Side-chain changes in a minibinder for an archaeal DUF86 protein

The target is a DUF86 domain-containing protein from Archaea: MPVDPALVRARISDVRLSVNELRRLTSRPFSELDVDQRYSMRYNLIALVESLVSLCTHLCMEAYGKTPTSYREAIKCVAERLTLSCVKDLQALVGFRNLLIHRYWTVDDERVYREILDDFKCVEEFLYAVEEAFTR

The starting binder, which serves as the first reference, is: MTPEELDKKIEEAEKVIKRNLEKAKKAPDKKSEANRVQRFAYKIALELLKEALKAVREAGDVETAIEYAKEVDQALKDTELEPLFDSIKELQ

Predicted complex (target, then binder):
């Protein structure tokens, strides 16, 4: 099937929604986050990765004719073809998600907060490249 | 596997992980997301090793310590380190 620009824009918007929520949550000292905000932080990290992988899986299949066998391969498939310089940093988000899902009870919220990206530069560069290639 | 053998394996694993954590802290790419996630995984693995040592030393509970050791390898899955406790899986 041909790549639908409207679908791509919607997936980019989903990723940006999670990034924006994480920026808002980490713009304040950790001590000022209440319980609900700490849950939102974990949720948005997981949602960021899920929406990013969904976008990459779609593009890998529809634009490049490949069926990725893992989250990391889905990201690699698209990011390398768009010549992203920080592919490993983008793939590392999958590892972060896996640690949060599998080790929920032993990973405290402050440690999660401290490890969140400061500026999400790699994610934004990737989304810009996807937008240029598939929606313009 | 005896408690003494497991204790030694846990201590050796701890040394490997601590060495790699310190290496990652000093690497040129220490601010990259990949490096931050790797350091995060190493810190989790060290906490799991503390629990494994506690189980062996305080209770002689080899089975609980083995379960924590398996969780160490799960935490290291997306890092540059290979599994440290593969030989224990074969005993199960």
């Amino acid at each position: 099937m041909p790549v639908d620009p409207a679908l791509v824009r919607a997936r980019i918007s989903d990723v940006r929604l999670s990034v924006n929520e994480l920026r808002r949550l980490t713009s304040r000292p950790f001590s000022e986050l209440d319980v609900d905000q700490r849950y939102s932080m974990r949720y948005n990290l997981i949602a960021l990765v899920e929406s990013l992988v969904s976008l990459c899986t779609h593009l890998c299949m529809e634009a490049y004719g490949k069926t990725p066998t893992s989250y990391r391969e889905a990201i690699k498939c698209v990011a390398e073809r768009l010549t992203l310089s920080c592919v490993k940093d983008l793939q590392a988000l999958v590892g972060f998600r896996n640690l949060l899902i599998h080790r929920y009870w032993t990973v405290d919220d402050e440690r999660v907060y401290r490890e969140i990206l400061d500026d999400f530069k790699c994610v934004e560069e990737f989304l810009y490249a996807v937008e240029e290639a598939f929606t313009r | 596997m005896t408690p003494e053998e497991l204790d030694k394996k846990i201590e050796e694993a701890e040394k490997v992980i601590k060495r790699n954590l310190e290496k990652a802290k000093k690497a040129p790419d220490k601010k990259s997301e990949a490096n931050r996630v790797q350091r995060f995984a190493y810190k989790i693995a060290l906490e799991l090793l503390k629990e494994a040592l506690k189980a062996v030393r305080e209770a002689g509970d080899v089975e609980t310590a083995i379960e924590y050791a398996k969780e160490v390898d799960q935490a290291l899955k997306d890092t540059e380190l290979e599994p440290l406790f593969d030989s224990i899986k074969e005993l199960q």

All structures here are computed, and the effect of each change is inferred from a prediction model's score for the interface, not measured.

With glycine in place of Ala41, in the binder's second helix, predicted affinity falls. The alanine methyl rests against target Leu99, and without it the binder has no reliable placement. Glycine probably sacrifices both this contact and some helix stability.

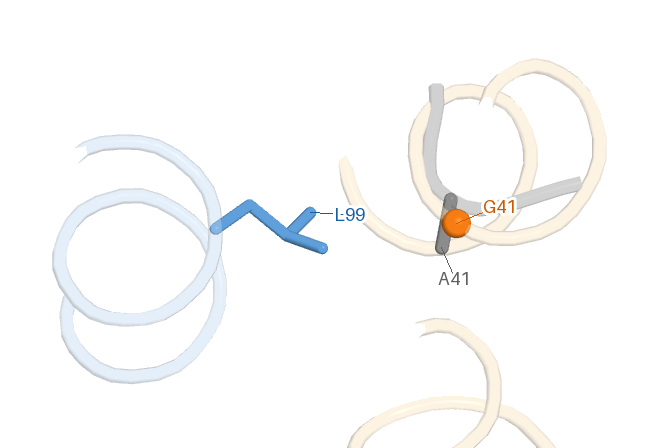
Glycine (new, orange) in place of Ala41 (old, gray), overlaid on the reference pose, with target Leu99 in blue. The close-ups each come from a single predicted structure, whose polar contacts are dashed; the text follows the consensus of the predictions, so the two can differ.

Methionine in place of Glu33, in the same helix, raises predicted affinity sharply. Both residues touch target Asp89 and Leu93 and make a backbone hydrogen bond to Asp89. Contact with target Leu117 goes, while binder Arg36 gains a hydrogen bond to the backbone of target Glu115. Methionine plausibly suits Leu93 and relieves repulsion between neighboring carboxylates. This mutant becomes the reference.

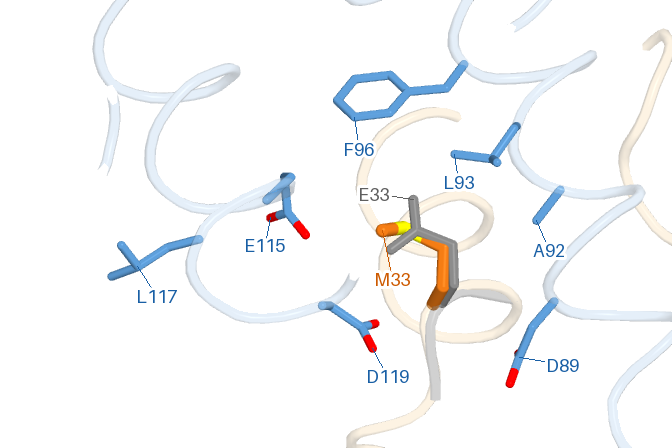
Methionine in place of Glu33, near target Asp89, Leu93 and Leu117.

Tryptophan in place of Ile44, further along the helix, is inferior by the score. It keeps isoleucine's contact with target Leu99 and adds Thr106 and Val107, but binder Leu48 loses target Arg103. The bulky ring may disturb the packing around it.

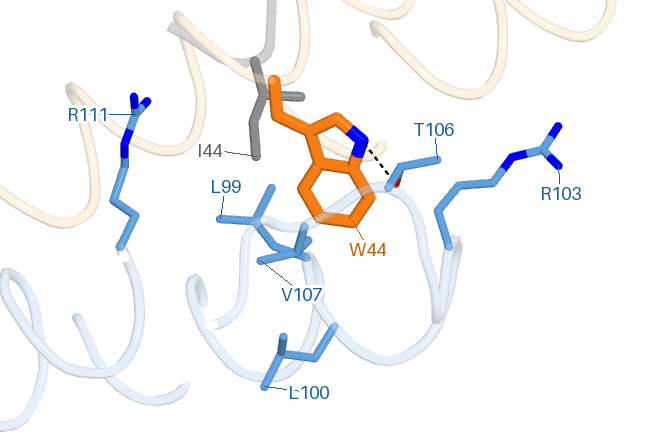
Tryptophan in place of Ile44, near target Leu99, Thr106 and Val107.

Phenylalanine in place of Arg36 is predicted to weaken binding greatly. Arginine bonds to the backbone of target Glu115 and forms a salt bridge with Asp119. The ring lies against target Phe96 and Glu115 but can make neither polar link, a likely reason for the decline. More distant contacts with target Val107 and Arg103 also go.

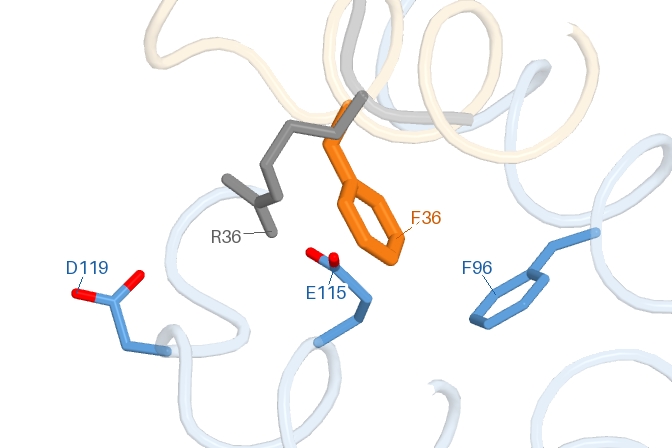
Phenylalanine in place of Arg36, near target Phe96, Glu115 and Asp119.

Lysine in place of Ser32, in a binder loop, leaves predicted affinity about level. Serine only grazes target Asp89, whereas lysine lies against it, though without a salt bridge despite their opposite charges. The reference keeps serine.

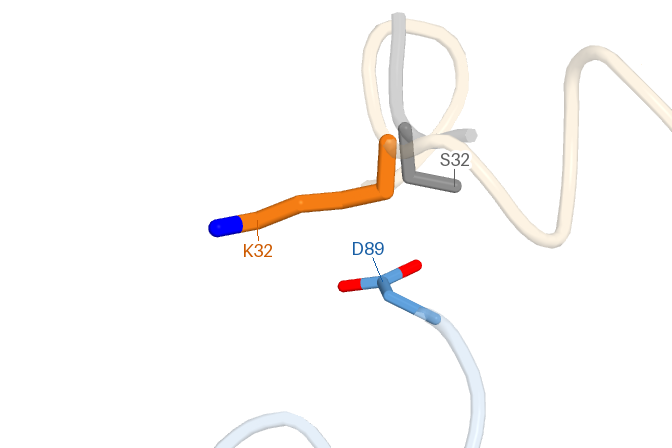
Lysine in place of Ser32, beside target Asp89.

Arginine in place of Ala34, in the second helix, scores much like the reference and is not retained. The contact with target Lys88 and the backbone hydrogen bond to Asp89 persist, and arginine adds packing against Asp89. Any attraction to the aspartate may be offset by the adjacent lysine.

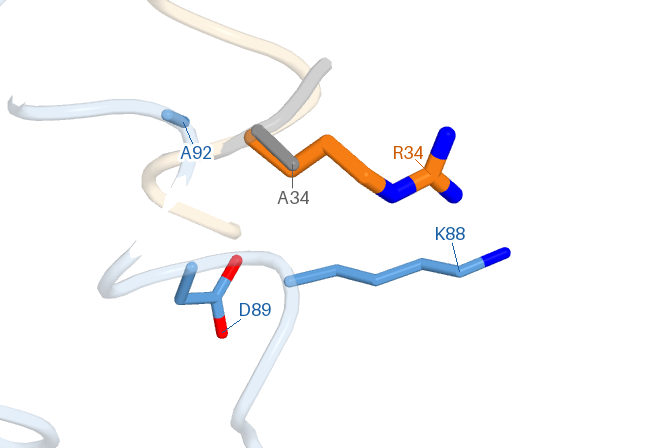
Arginine in place of Ala34, near target Lys88 and Asp89.

With valine in place of Ala41, predicted affinity falls. Either residue touches target Leu99, and binder Ala34 even gains packing against target Asp89, so lost contacts are no explanation. Since glycine also fares worse, the position seems to prefer a small residue that favors a helix.

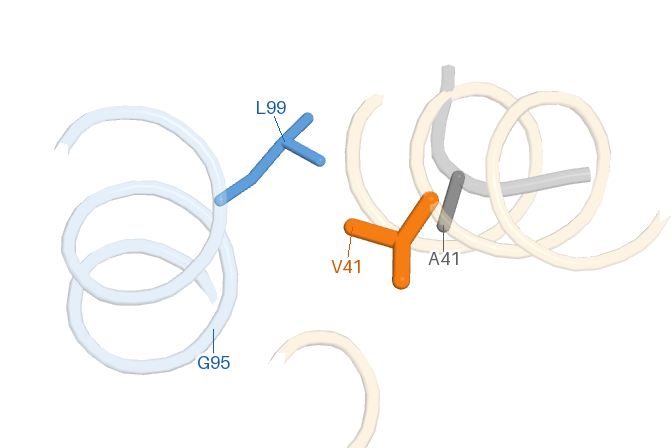
Valine in place of Ala41, near target Gly95 and Leu99.

Tryptophan in place of Ala75, in the third helix, makes little difference to predicted binding. Alanine scarcely reaches target Leu99, while the ring meets Leu99, Arg103 and Val107. Nearby, however, binder Leu48 loses target Arg103 and binder Asp78 exchanges partners, so gains and losses may cancel. Alanine stays.

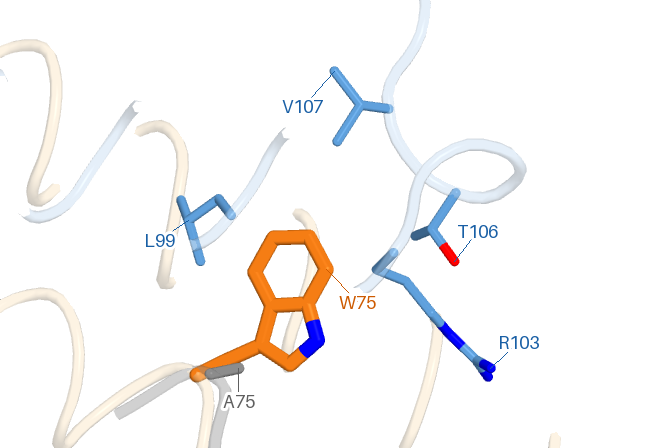
Tryptophan in place of Ala75, near target Leu99, Arg103 and Val107.

Methionine in place of Val37, in the second helix, is about equal by the score. It keeps valine's contacts with target Ala92 and Phe96 and adds Gly95. Valine apparently covers this nonpolar patch well enough, and it remains in the reference.

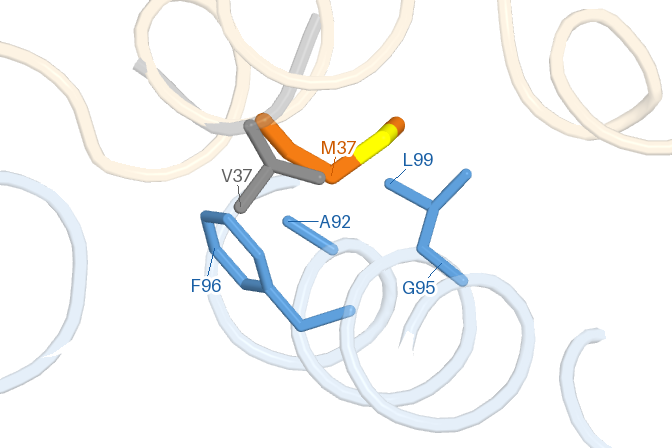
Methionine in place of Val37, near target Ala92, Gly95 and Phe96.

A mutant with leucine in place of Phe40 and tyrosine in place of Lys77 is predicted to strengthen binding greatly, and becomes the reference. Leucine keeps the ring's contacts with target Phe96, Leu99 and Arg111 but gives up Val107. Position 77, in the third helix, has no consistent target contact before or after, yet neighboring Asp78 gains backbone hydrogen bonds with target Arg72 and Asn98. The helices may seat better, although neither change can be credited alone.

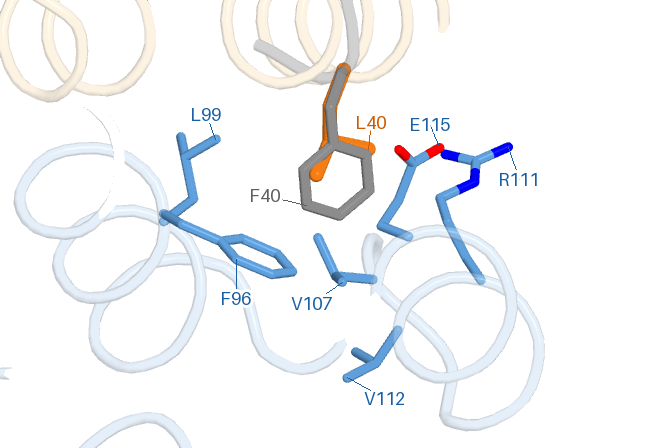
Leucine in place of Phe40, near target Phe96, Leu99, Val107 and Arg111.

With glutamine in place of Glu47 and asparagine in place of Gln74, predicted affinity falls steeply. Position 47 still skims target Thr106, and position 74 trades a faint contact with target His102 for one with Asn98. The binder shifts, however, losing the backbone hydrogen bonds at its Met33 and Asp78. These losses may explain the result, but do not reveal which change is responsible.

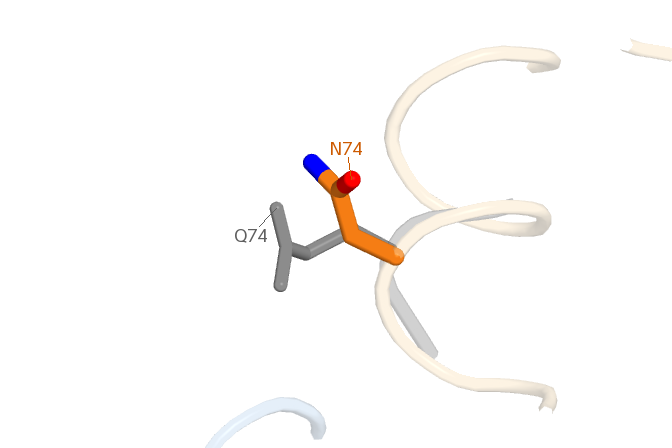
Asparagine in place of Gln74, with the reference binder overlaid on the new pose.

Methionine in place of Ile44, together with asparagine in place of the loop residue Glu80, is inferior by the score. Methionine keeps target Leu99 but exchanges Val107 for Trp105. Asparagine still touches target Arg72 but cannot form glutamate's salt bridge, and binder Asp78 loses a hydrogen bond to target His102. Either change could carry the cost.

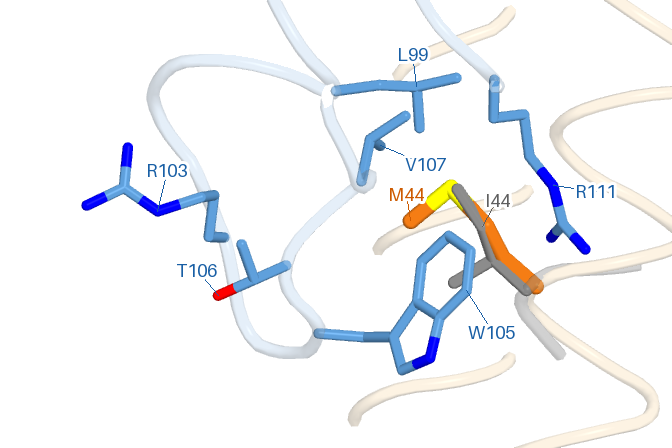
Methionine in place of Ile44, near target Leu99, Trp105 and Val107.

Histidine in place of Arg36 and glutamine in place of Ile44 together are predicted to weaken binding severely. No dependable arrangement emerges, so the new contacts are unknown. Histidine, shorter and mostly neutral, probably cannot keep the salt bridge to target Asp119, while glutamine brings a polar amide to a site facing target Leu99 and Val107.

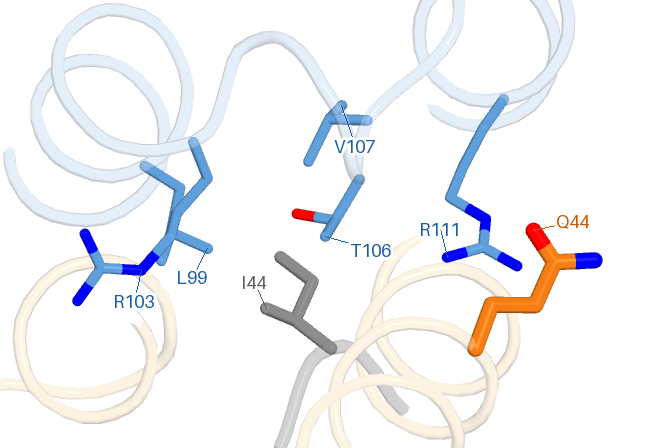
Glutamine in place of Ile44, overlaid on the reference pose near target Leu99 and Val107.

With phenylalanine in place of Arg36 and glycine in place of Glu80, predicted affinity falls. The ring meets target Phe96, Arg111 and Glu115 but forfeits arginine's hydrogen bond and salt bridge. Glycine hardly reaches target Arg72, and binder Ile44 loses target Val107. The missing charge pairs are a likely cause, though their shares cannot be separated.

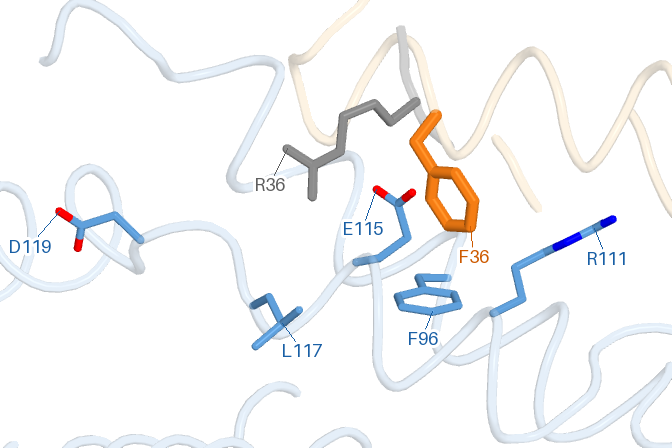
Phenylalanine in place of Arg36, near target Phe96, Arg111, Glu115 and Asp119.

Valine in place of Thr79, in the third helix, is superior by the score and enters the reference. Both residues sit against target Gly95 and Leu99, and binder Asp78 now touches that leucine too. Exchanging a hydroxyl for a methyl preserves the shape while presumably matching the nonpolar surface better.

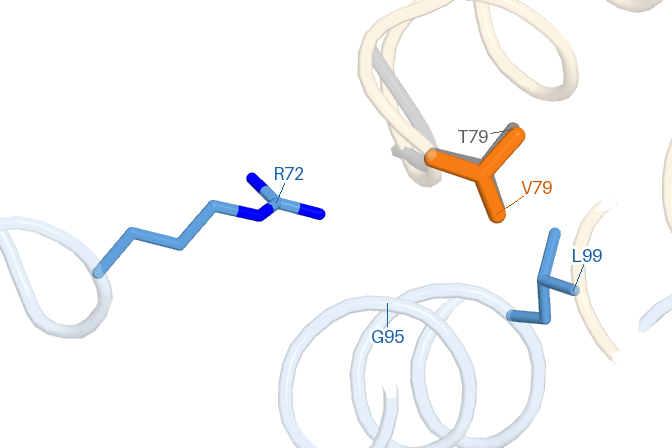
Valine in place of Thr79, near target Arg72, Gly95 and Leu99.

Aspartate in place of Val79 lowers predicted affinity sharply. The position loses its steady hold on target Gly95 and Leu99, probably because a carboxylate is costly to bury there. Further away, binder Arg36 and Val37 part from target Ile116, and the arginine loses its salt bridge, which in this reference is to target Asp118.

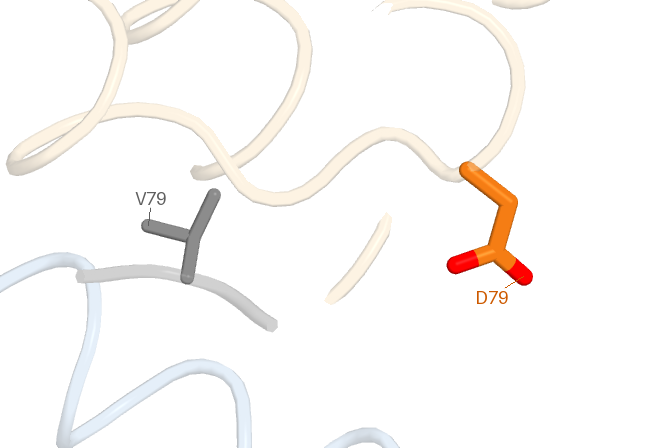
Aspartate in place of Val79, with the reference binder overlaid on the new pose.

Phenylalanine in place of Arg36, as the sole change to the present reference, is far inferior by the score. Arginine lies against target Ile116, pairs with Asp118 and bonds to the Glu115 backbone, whereas the mutant cannot be placed with confidence. Again, a ring seems unable to replace those polar links.

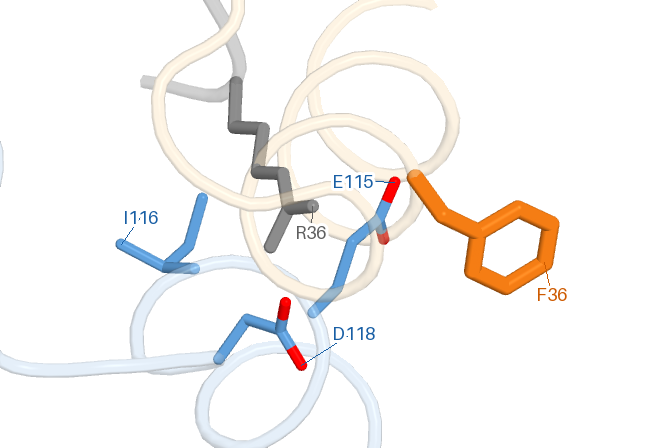
Phenylalanine in place of Arg36, overlaid on the reference pose near target Glu115, Ile116 and Asp118.

The best design carries Met33, Leu40, Tyr77 and Val79. It has a confidently modelled interface and is far superior to the start by the score: MTPEELDKKIEEAEKVIKRNLEKAKKAPDKKSMANRVQRLAYKIALELLKEALKAVREAGDVETAIEYAKEVDQALYDVELEPLFDSIKELQ

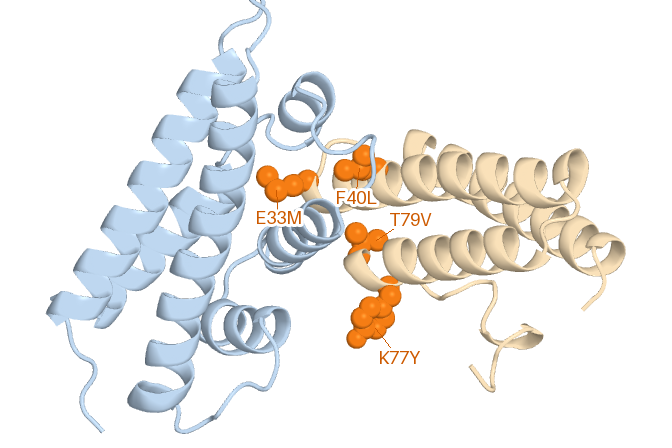
The final complex, with the target pale blue, the binder pale orange and side chains that differ from the start as orange spheres.

The predictions favor a binder whose second and third helices lay modestly sized nonpolar side chains on the target helix from Ala92 to Leu99. They prefer methionine to glutamate at binder position 33, alanine at 41, isoleucine at 44 and valine at 79, and accept valine or methionine at 37. Binder Leu40, facing target Phe96 and Leu99, is supported only in combination with Tyr77.

Around this center, the predictions favor polar anchors. The clearest is binder Arg36, which meets the target's Glu115 backbone and Asp118 or Asp119. Binder Asp78 hydrogen-bonds with target Arg72, Asn98, His102 and Tyr104, and binder Glu80 pairs with target Arg72, though neither acid is tested alone. The changes to avoid are phenylalanine at 36, aspartate at 79, glycine or valine at 41 and tryptophan at 44. The larger side chains tried at 32, 34 and 75 add contacts without improving predicted affinity.